Researcher: The target is a bacterial VapC family toxin from a type II toxin-antitoxin system.

Target sequence: MALALDEEVPAEIVRLFERITDEGATVPSIWRYEVANVLLLPVRRQRIDVESFQAGLADLERLPVAVDGSSSDRAWDEGASIARRHGLTVYDAAYLELAIRLALPLATLDRKLAQAARAEGVEVIGG

Starting minibinder sequence: MSSSDAVVLGPAFLLLFAVALRVLRAADDEESSDEDLEELLERLERTLDIISDVLAANGYPEDAEYIQRVGMKVFEAIWERRRRRRR

Predicted structure:
Amino acid sequence: MALALDEEVPAEIVRLFERITDEGATVPSIWRYEVANVLLLPVRRQRIDVESFQAGLADLERLPVAVDGSSSDRAWDEGASIARRHGLTVYDAAYLELAIRLALPLATLDRKLAQAARAEGVEVIGG
Amino acid sequence: MSSSDAVVLGPAFLLLFAVALRVLRAADDEESSDEDLEELLERLERTLDIISDVLAANGYPEDAEYIQRVGMKVFEAIWERRRRRRR
């Protein structure tokens, strides 16, 4: 819904990608499972074949992203607290926990996660 | 350095960024042509379908439609900015 706006959304997304290219991006330790789960849906629906699934994973391995080694250790403490406070899954809370701990903006299309991030004082991109 | 960790990305943006990075690399390659970009962009439509399916499956069908509509414009805008070599 937020992406249906008629004005500056493509420019904002381009600036985000240029920022990531120059400065990198950070993901929580669960991101490989999240991405694999995302890509399996179209395989199950026969929109892509297994070879395309594997190619997609290979492309993602080449991204300039840093995996935060501490985010899984936070799952039962800060992650669970954030999840409870905002009605999020622990998986979504992992992204917000990371943004809070590192004092970084969060790029998300998930409106509930975006709302929680703003409530925690985190800059949101995309939502 | 902390500057290498400038933003946290959700899964849908990670997928979109993986594709966008291919556009950026092609645009920076001195040997790439506009015909190479056209071929790349044709393949990107399938990738946008995947992202759209993910958003729709997670209860965001209007966002899924928007990403499919806007995503190619983003990729083309990246190409144009990089070809002009920001001044």

Modeller: Every structure and binding outcome here is a model's prediction, not a measurement.

Researcher: The first candidate makes L9V, F13V, A57Y and E62A in the binder. Leu9, in the strand, touches target Ile20 and Ala25, and Phe13, in helix 1, touches target Leu16, Phe17, Ala107, Thr108, Leu109 and Gly126. Ala57 grazes target Leu41 and Arg45, while Glu62 has no lasting partner. Does binding get worse or better?

Modeller: Most likely neither, so the starting design remains the parent sequence, the one we build on. Val9 keeps leucine's contacts, Val13 retains only target Thr108 and Leu109, and Tyr57 settles against target Leu41 and Arg45. Losses and gains may cancel.

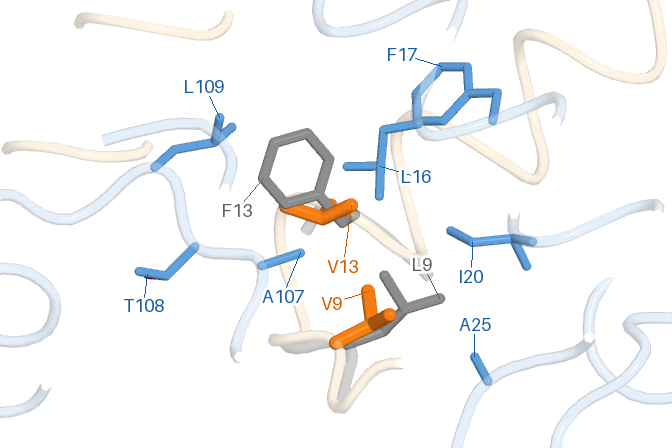
F13V and L9V near target Phe17, Ile20, Ala25 and Leu109, with old side chains gray, new ones orange and target residues blue. Only one of the repeated predictions is pictured each time, with dashes for its possible hydrogen bonds; the text follows the consensus of the predictions, so the two can differ.

Researcher: Binder Ala18, in helix 1, rests on target Leu63. Good or bad for binding: A18F?

Modeller: Bad, by prediction, and it is dropped. No reliable binding arrangement emerges. The ring may be hard to fit here, but there are no contacts to confirm that.

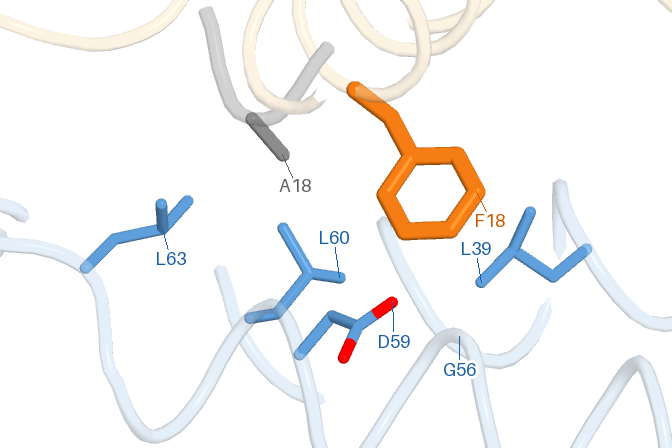
A18F beside target Asp59, Leu60 and Leu63.

Researcher: Binder Ala77, in helix 3, just brushes target Val14. What is the impact of A77V on binding strength?

Modeller: Predicted strength increases, and this becomes the parent sequence. Val77 lies against target Pro10 and Val14, probably covering nonpolar surface that alanine is too short to reach.

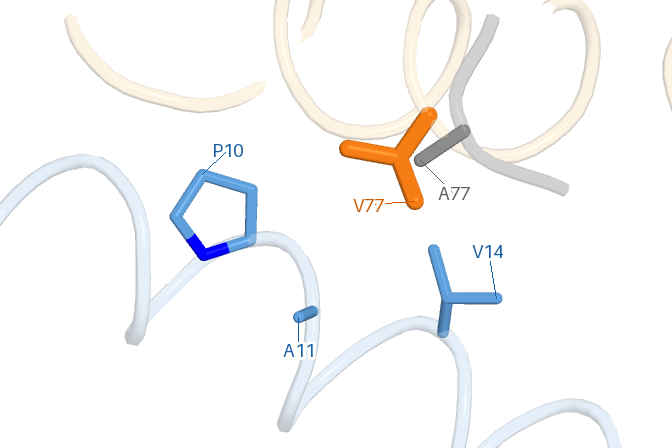
A77V beside target Pro10, Ala11 and Val14.

Researcher: Binder Val7, in the strand, touches target Ile20, Ala25, Pro105 and Ala107, with a backbone hydrogen bond to Thr26. How would you describe the impact of V7Y?

Modeller: Negligible, most likely, so Val7 stays. Tyrosine keeps the backbone bond, trades target Ala25 and Ala107 for Leu16 and Ile125, and hydrogen-bonds to target Arg19. There seems to be room for a ring but little benefit.

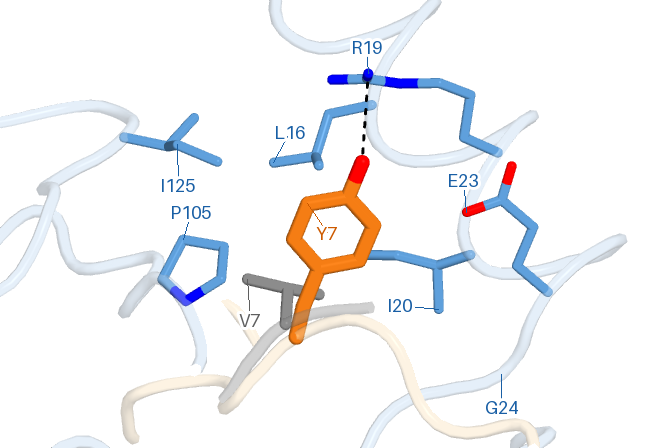
V7Y among target Leu16, Arg19, Ile20, Pro105 and Ile125.

Researcher: In this parent sequence, binder Phe13 meets target Leu16, Ala107, Thr108, Leu109 and Gly126. Briefly: F13M and binding?

Modeller: It improves predicted binding and is carried forward. Met13 touches target Leu16, Phe17, Ala107 and Leu109, and binder Ile67 also reaches target Leu109. A flexible hydrophobic chain may fit this patch more comfortably than a rigid ring.

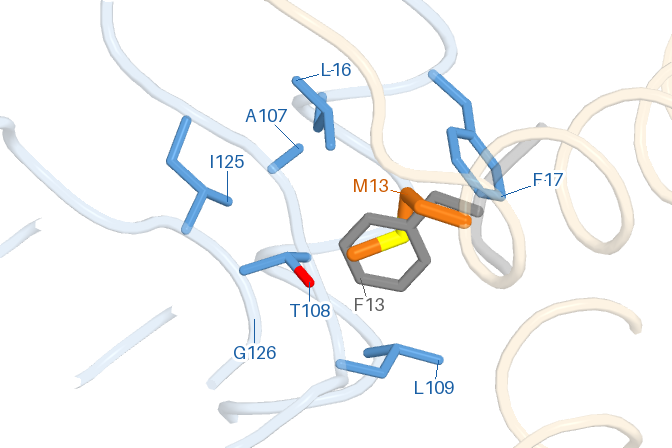
F13M among target Leu16, Phe17, Ala107 and Leu109.

Researcher: Next come M13W, L14W, A20D and R85H. Besides those Met13 contacts, binder Leu14 touches target Trp31, binder Ala20 touches target Phe17, and binder Arg85 has no regular partner. Is binding worse or better?

Modeller: Far worse, most likely, with no dependable model of the complex, so all are discarded. The tryptophans could crowd the interface, and aspartate could bury a charge against target Phe17, but no single substitution can be blamed.

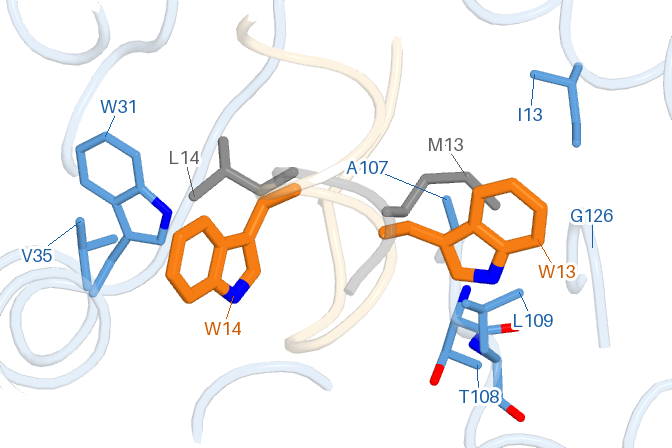
M13W and L14W near target Ile13, Trp31, Val35 and Leu109.

Researcher: Binder Ala18 still touches target Leu63, now with Met13 and Val77 in place. Is A18F good or bad here?

Modeller: Bad in the prediction, so Ala18 stays. This time the ring sits against target Asp59, Leu60 and Leu63. The added contacts don't explain the decline.

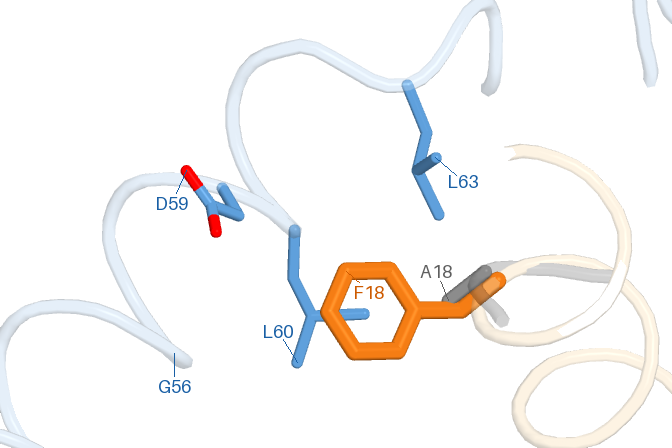
A18F beside target Gly56, Asp59, Leu60 and Leu63.

Researcher: Binder Val8 nestles among target Tyr95, Leu98, Ala99, Leu104 and Leu106, its backbone bonded to Pro105 and Ala107. What does V8M do to binding strength?

Modeller: Predicted strength falls sharply, the binder has no convincing placement, and Val8 stays. Valine is compact and favors strands. The longer methionine probably overfills the pocket and disturbs the backbone pairing.

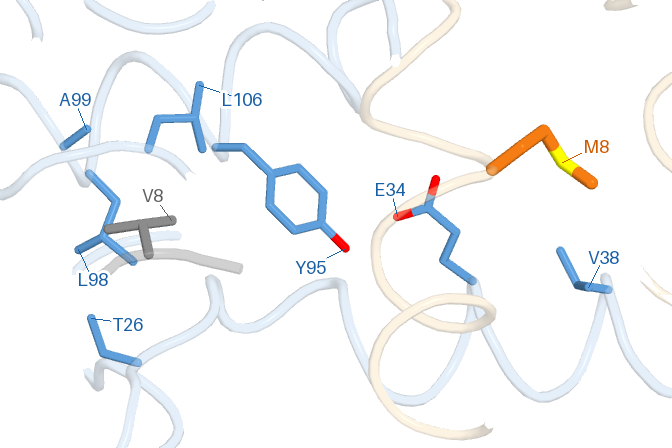
V8M laid onto the earlier design's pose, near target Tyr95, Leu98, Ala99 and Leu106.

Researcher: Binder Leu9 touches target Ile20 and Ala25 and pairs with the backbone of Thr26. How would you describe the impact of L9Q?

Modeller: Negative, most likely, so it is not kept. The binder shifts: Gln9 meets target Tyr95, Thr108 and Leu113, hydrogen-bonding to Thr108 and the Ala107 backbone, while binder Val7 loses its bond to target Thr26. A polar amide probably suits the original hydrophobic site poorly, displacing the strand.

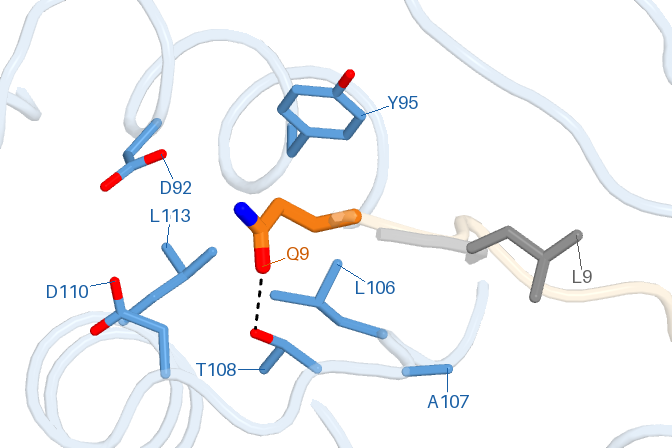
L9Q with the old binder laid onto the new pose, near target Tyr95, Ala107, Thr108 and Leu113.

Researcher: Binder Val54, in helix 2, presses on target Val38 and Pro42. Briefly: V54G and binding?

Modeller: The prediction improves, giving a new parent sequence. Gly54 only skims target Val38 and Leu41, but binder Leu15 gains target Val35, Val38 and Leu60. Although glycine usually weakens a helix, removing bulk here may let neighboring side chains settle closer.

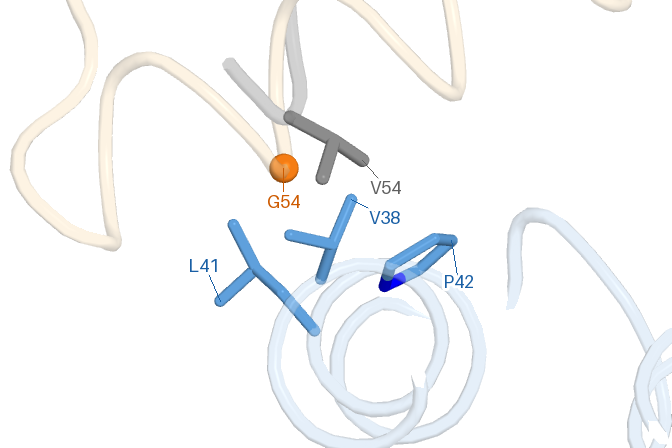
V54G beside target Val38, Leu41 and Pro42.

Researcher: Now take L14V, L55F, D63Q and I78K. Binder Leu14 touches target Trp31, Leu63 and Val65; Leu55 touches target Val38; and Ile78 touches target Val14. Binder Asp63 meets target Leu109 and Asp110, bonding to the latter's backbone despite their like charges. Worse or better?

Modeller: Worse, most likely, and none is kept. Val14 in the binder retains only target Trp31, and Phe55 stays on target Val38. Gln63 sheds both the repulsion and the hydrogen bond, while Lys78 exchanges its packing for a salt bridge to target Glu18. Lost hydrophobic contact may outweigh the better charges, though the effects can't be separated.

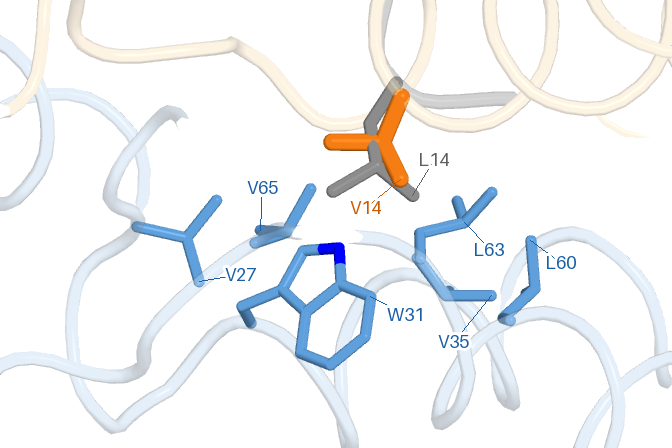
L14V near target Trp31, Leu63 and Val65.

Researcher: Binder Asp53, in helix 2, forms a salt bridge with target Arg47. Good or bad: D53E?

Modeller: Neither, by prediction, so Asp53 stays. The longer glutamate reaches target Arg45 as well as Arg47, but salt bridges exposed to water often add little, which may apply here.

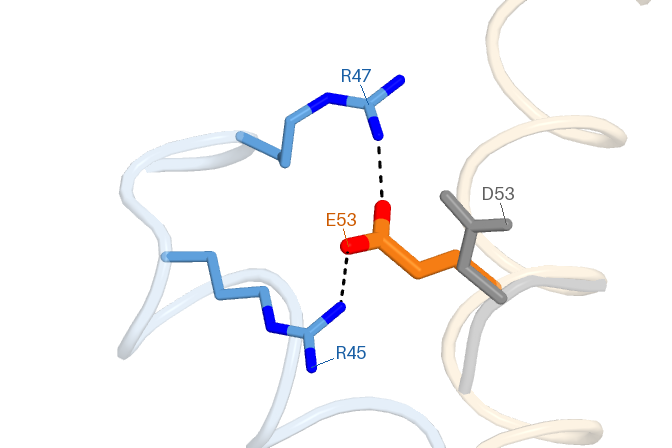
D53E beside target Arg45 and Arg47.

Researcher: Binder Leu16, in helix 1, lies against target Phe17. How does L16M affect binding strength?

Modeller: Predicted strength is about the same, and Leu16 stays. Methionine keeps target Phe17 and adds Ile13. Either hydrophobic chain appears to cover this surface adequately.

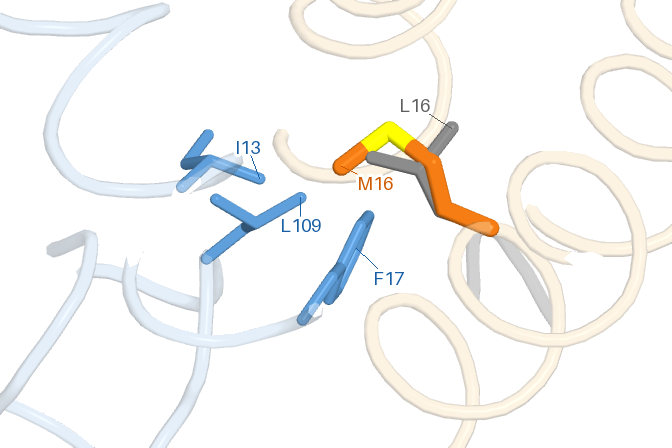
L16M beside target Ile13, Phe17 and Leu109.

Researcher: Consider L16R, A20R, A57V and Y60K. Binder Leu16 and Ala20 both touch target Phe17, Ala57 touches target Leu41, and Tyr60, in a loop, hydrogen-bonds to target Glu34. What is their impact?

Modeller: Strongly negative, most likely, so the parent sequence stands. No trustworthy complex is predicted. Charged arginines against the nonpolar target Phe17 are a plausible cause, but the other substitutions could contribute.

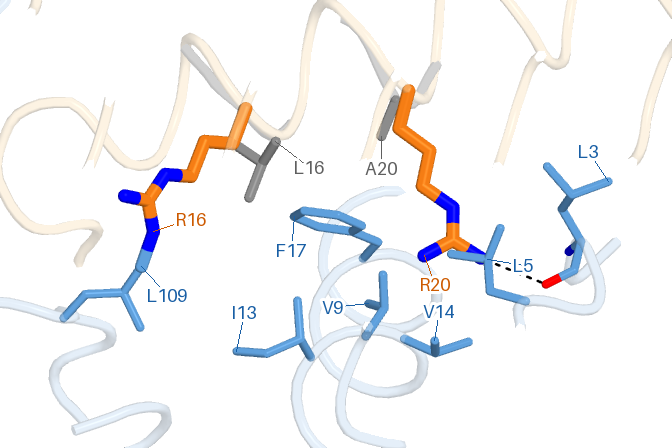
A20R and L16R near target Ile13, Val14 and Phe17.

Researcher: Binder Asp63, in helix 3, still touches target Leu109 and bonds to the backbone of the like-charged Asp110. Briefly: D63K and binding?

Modeller: No real effect is predicted, so Asp63 stays. Lysine forms a salt bridge with target Asp110 but gives up the hydrogen bond and target Leu109, apparently an even trade.

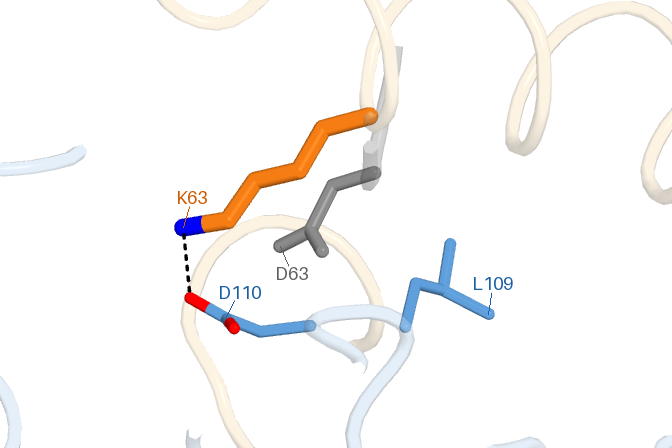
D63K beside target Leu109 and Asp110.

Researcher: Here are D5S, A18F, Y60R and V77E together. Binder Asp5, in the loop before the strand, grazes target Glu23, Thr26 and Leu104. Ala18 touches target Leu63, Tyr60 bonds to target Glu34, and Val77 touches target Val14. Does binding get worse or better?

Modeller: Better, most likely, and all enter the parent sequence. Ser5 touches target Ala25 and hydrogen-bonds to Thr26. Phe18 covers target Gly56, Asp59, Leu60 and Leu63. Arg60 forms salt bridges with target Glu34 and Asp92, and Glu77 lies along target Pro10, Ala11 and Val14.

Arginine suits that acidic site, and serine removes a negative charge near target Glu23, but neither can be credited individually. A18F alone lowers predicted binding in earlier parent sequences, so it may be offset here, or accommodated by changes such as Gly54.

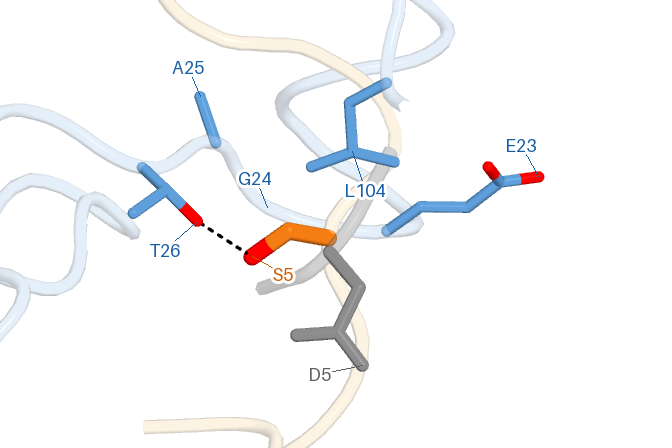
D5S near target Glu23, Ala25, Thr26 and Leu104.

Researcher: Binder Lys73, in helix 3, leans on target Leu5 and Pro10. Good or bad for binding: K73G?

Modeller: Neither, according to the prediction, so Lys73 stays. Glycine makes only faint contact with target Pro10, suggesting that the lysine's packing contributes little.

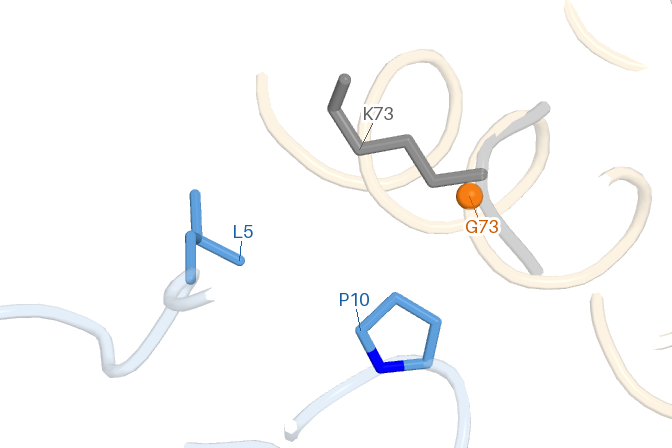
K73G beside target Leu5 and Pro10.

Researcher: Which design comes out best overall?

Modeller: The one carrying D5S, F13M, A18F, V54G, Y60R and A77E, that glutamate arriving by way of valine. It is predicted to bind far better than the start, with a confidently modelled interface.

Final sequence: MSSSSAVVLGPAMLLLFFVALRVLRAADDEESSDEDLEELLERLERTLDIISDGLAANGRPEDAEYIQRVGMKVFEEIWERRRRRRR

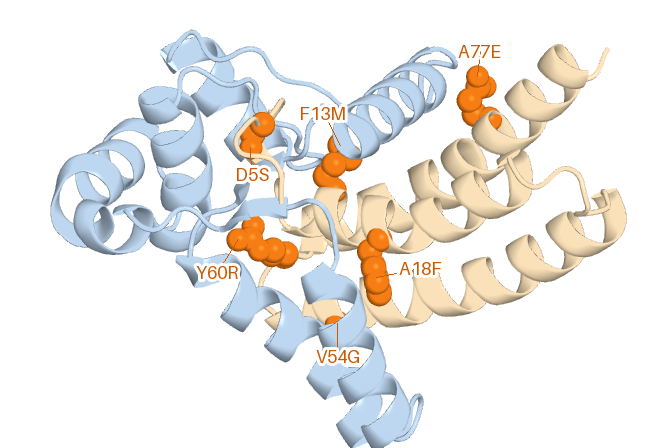
The whole final complex, with the target pale blue, the binder pale orange and side chains that differ from the start as orange spheres.

Researcher: What does this target want from a binder?

Modeller: The predictions favor a short hydrophobic strand, binder residues 7 to 9, whose backbone pairs with target Thr26, Pro105 and Ala107. Position 8 does best with compact valine, position 9 favors a nonpolar side chain, and position 7 tolerates a ring.

Along helix 1, they favor flexible methionine at 13, leucines at 14 and 15, and nonpolar residues at 16 and 20 against target Phe17. Binder Phe17, never varied, also packs broadly in the model. Phenylalanine at 18 appears in an improved design only alongside other substitutions.

Elsewhere, the predictions favor glycine over valine at 54 and a side chain at 77 long enough to cover target Pro10 and Val14. Arginine at 60 complements target Glu34 and Asp92, though its own contribution is uncertain, while extra salt bridges from 53 or 63 bring no clear gain.

They argue against methionine at 8, glutamine at 9 and, on the weaker evidence of combined substitutions, tryptophans at 13 and 14 or charges at 16 and 20. Throughout, a comfortable fit appears to matter more than added contacts.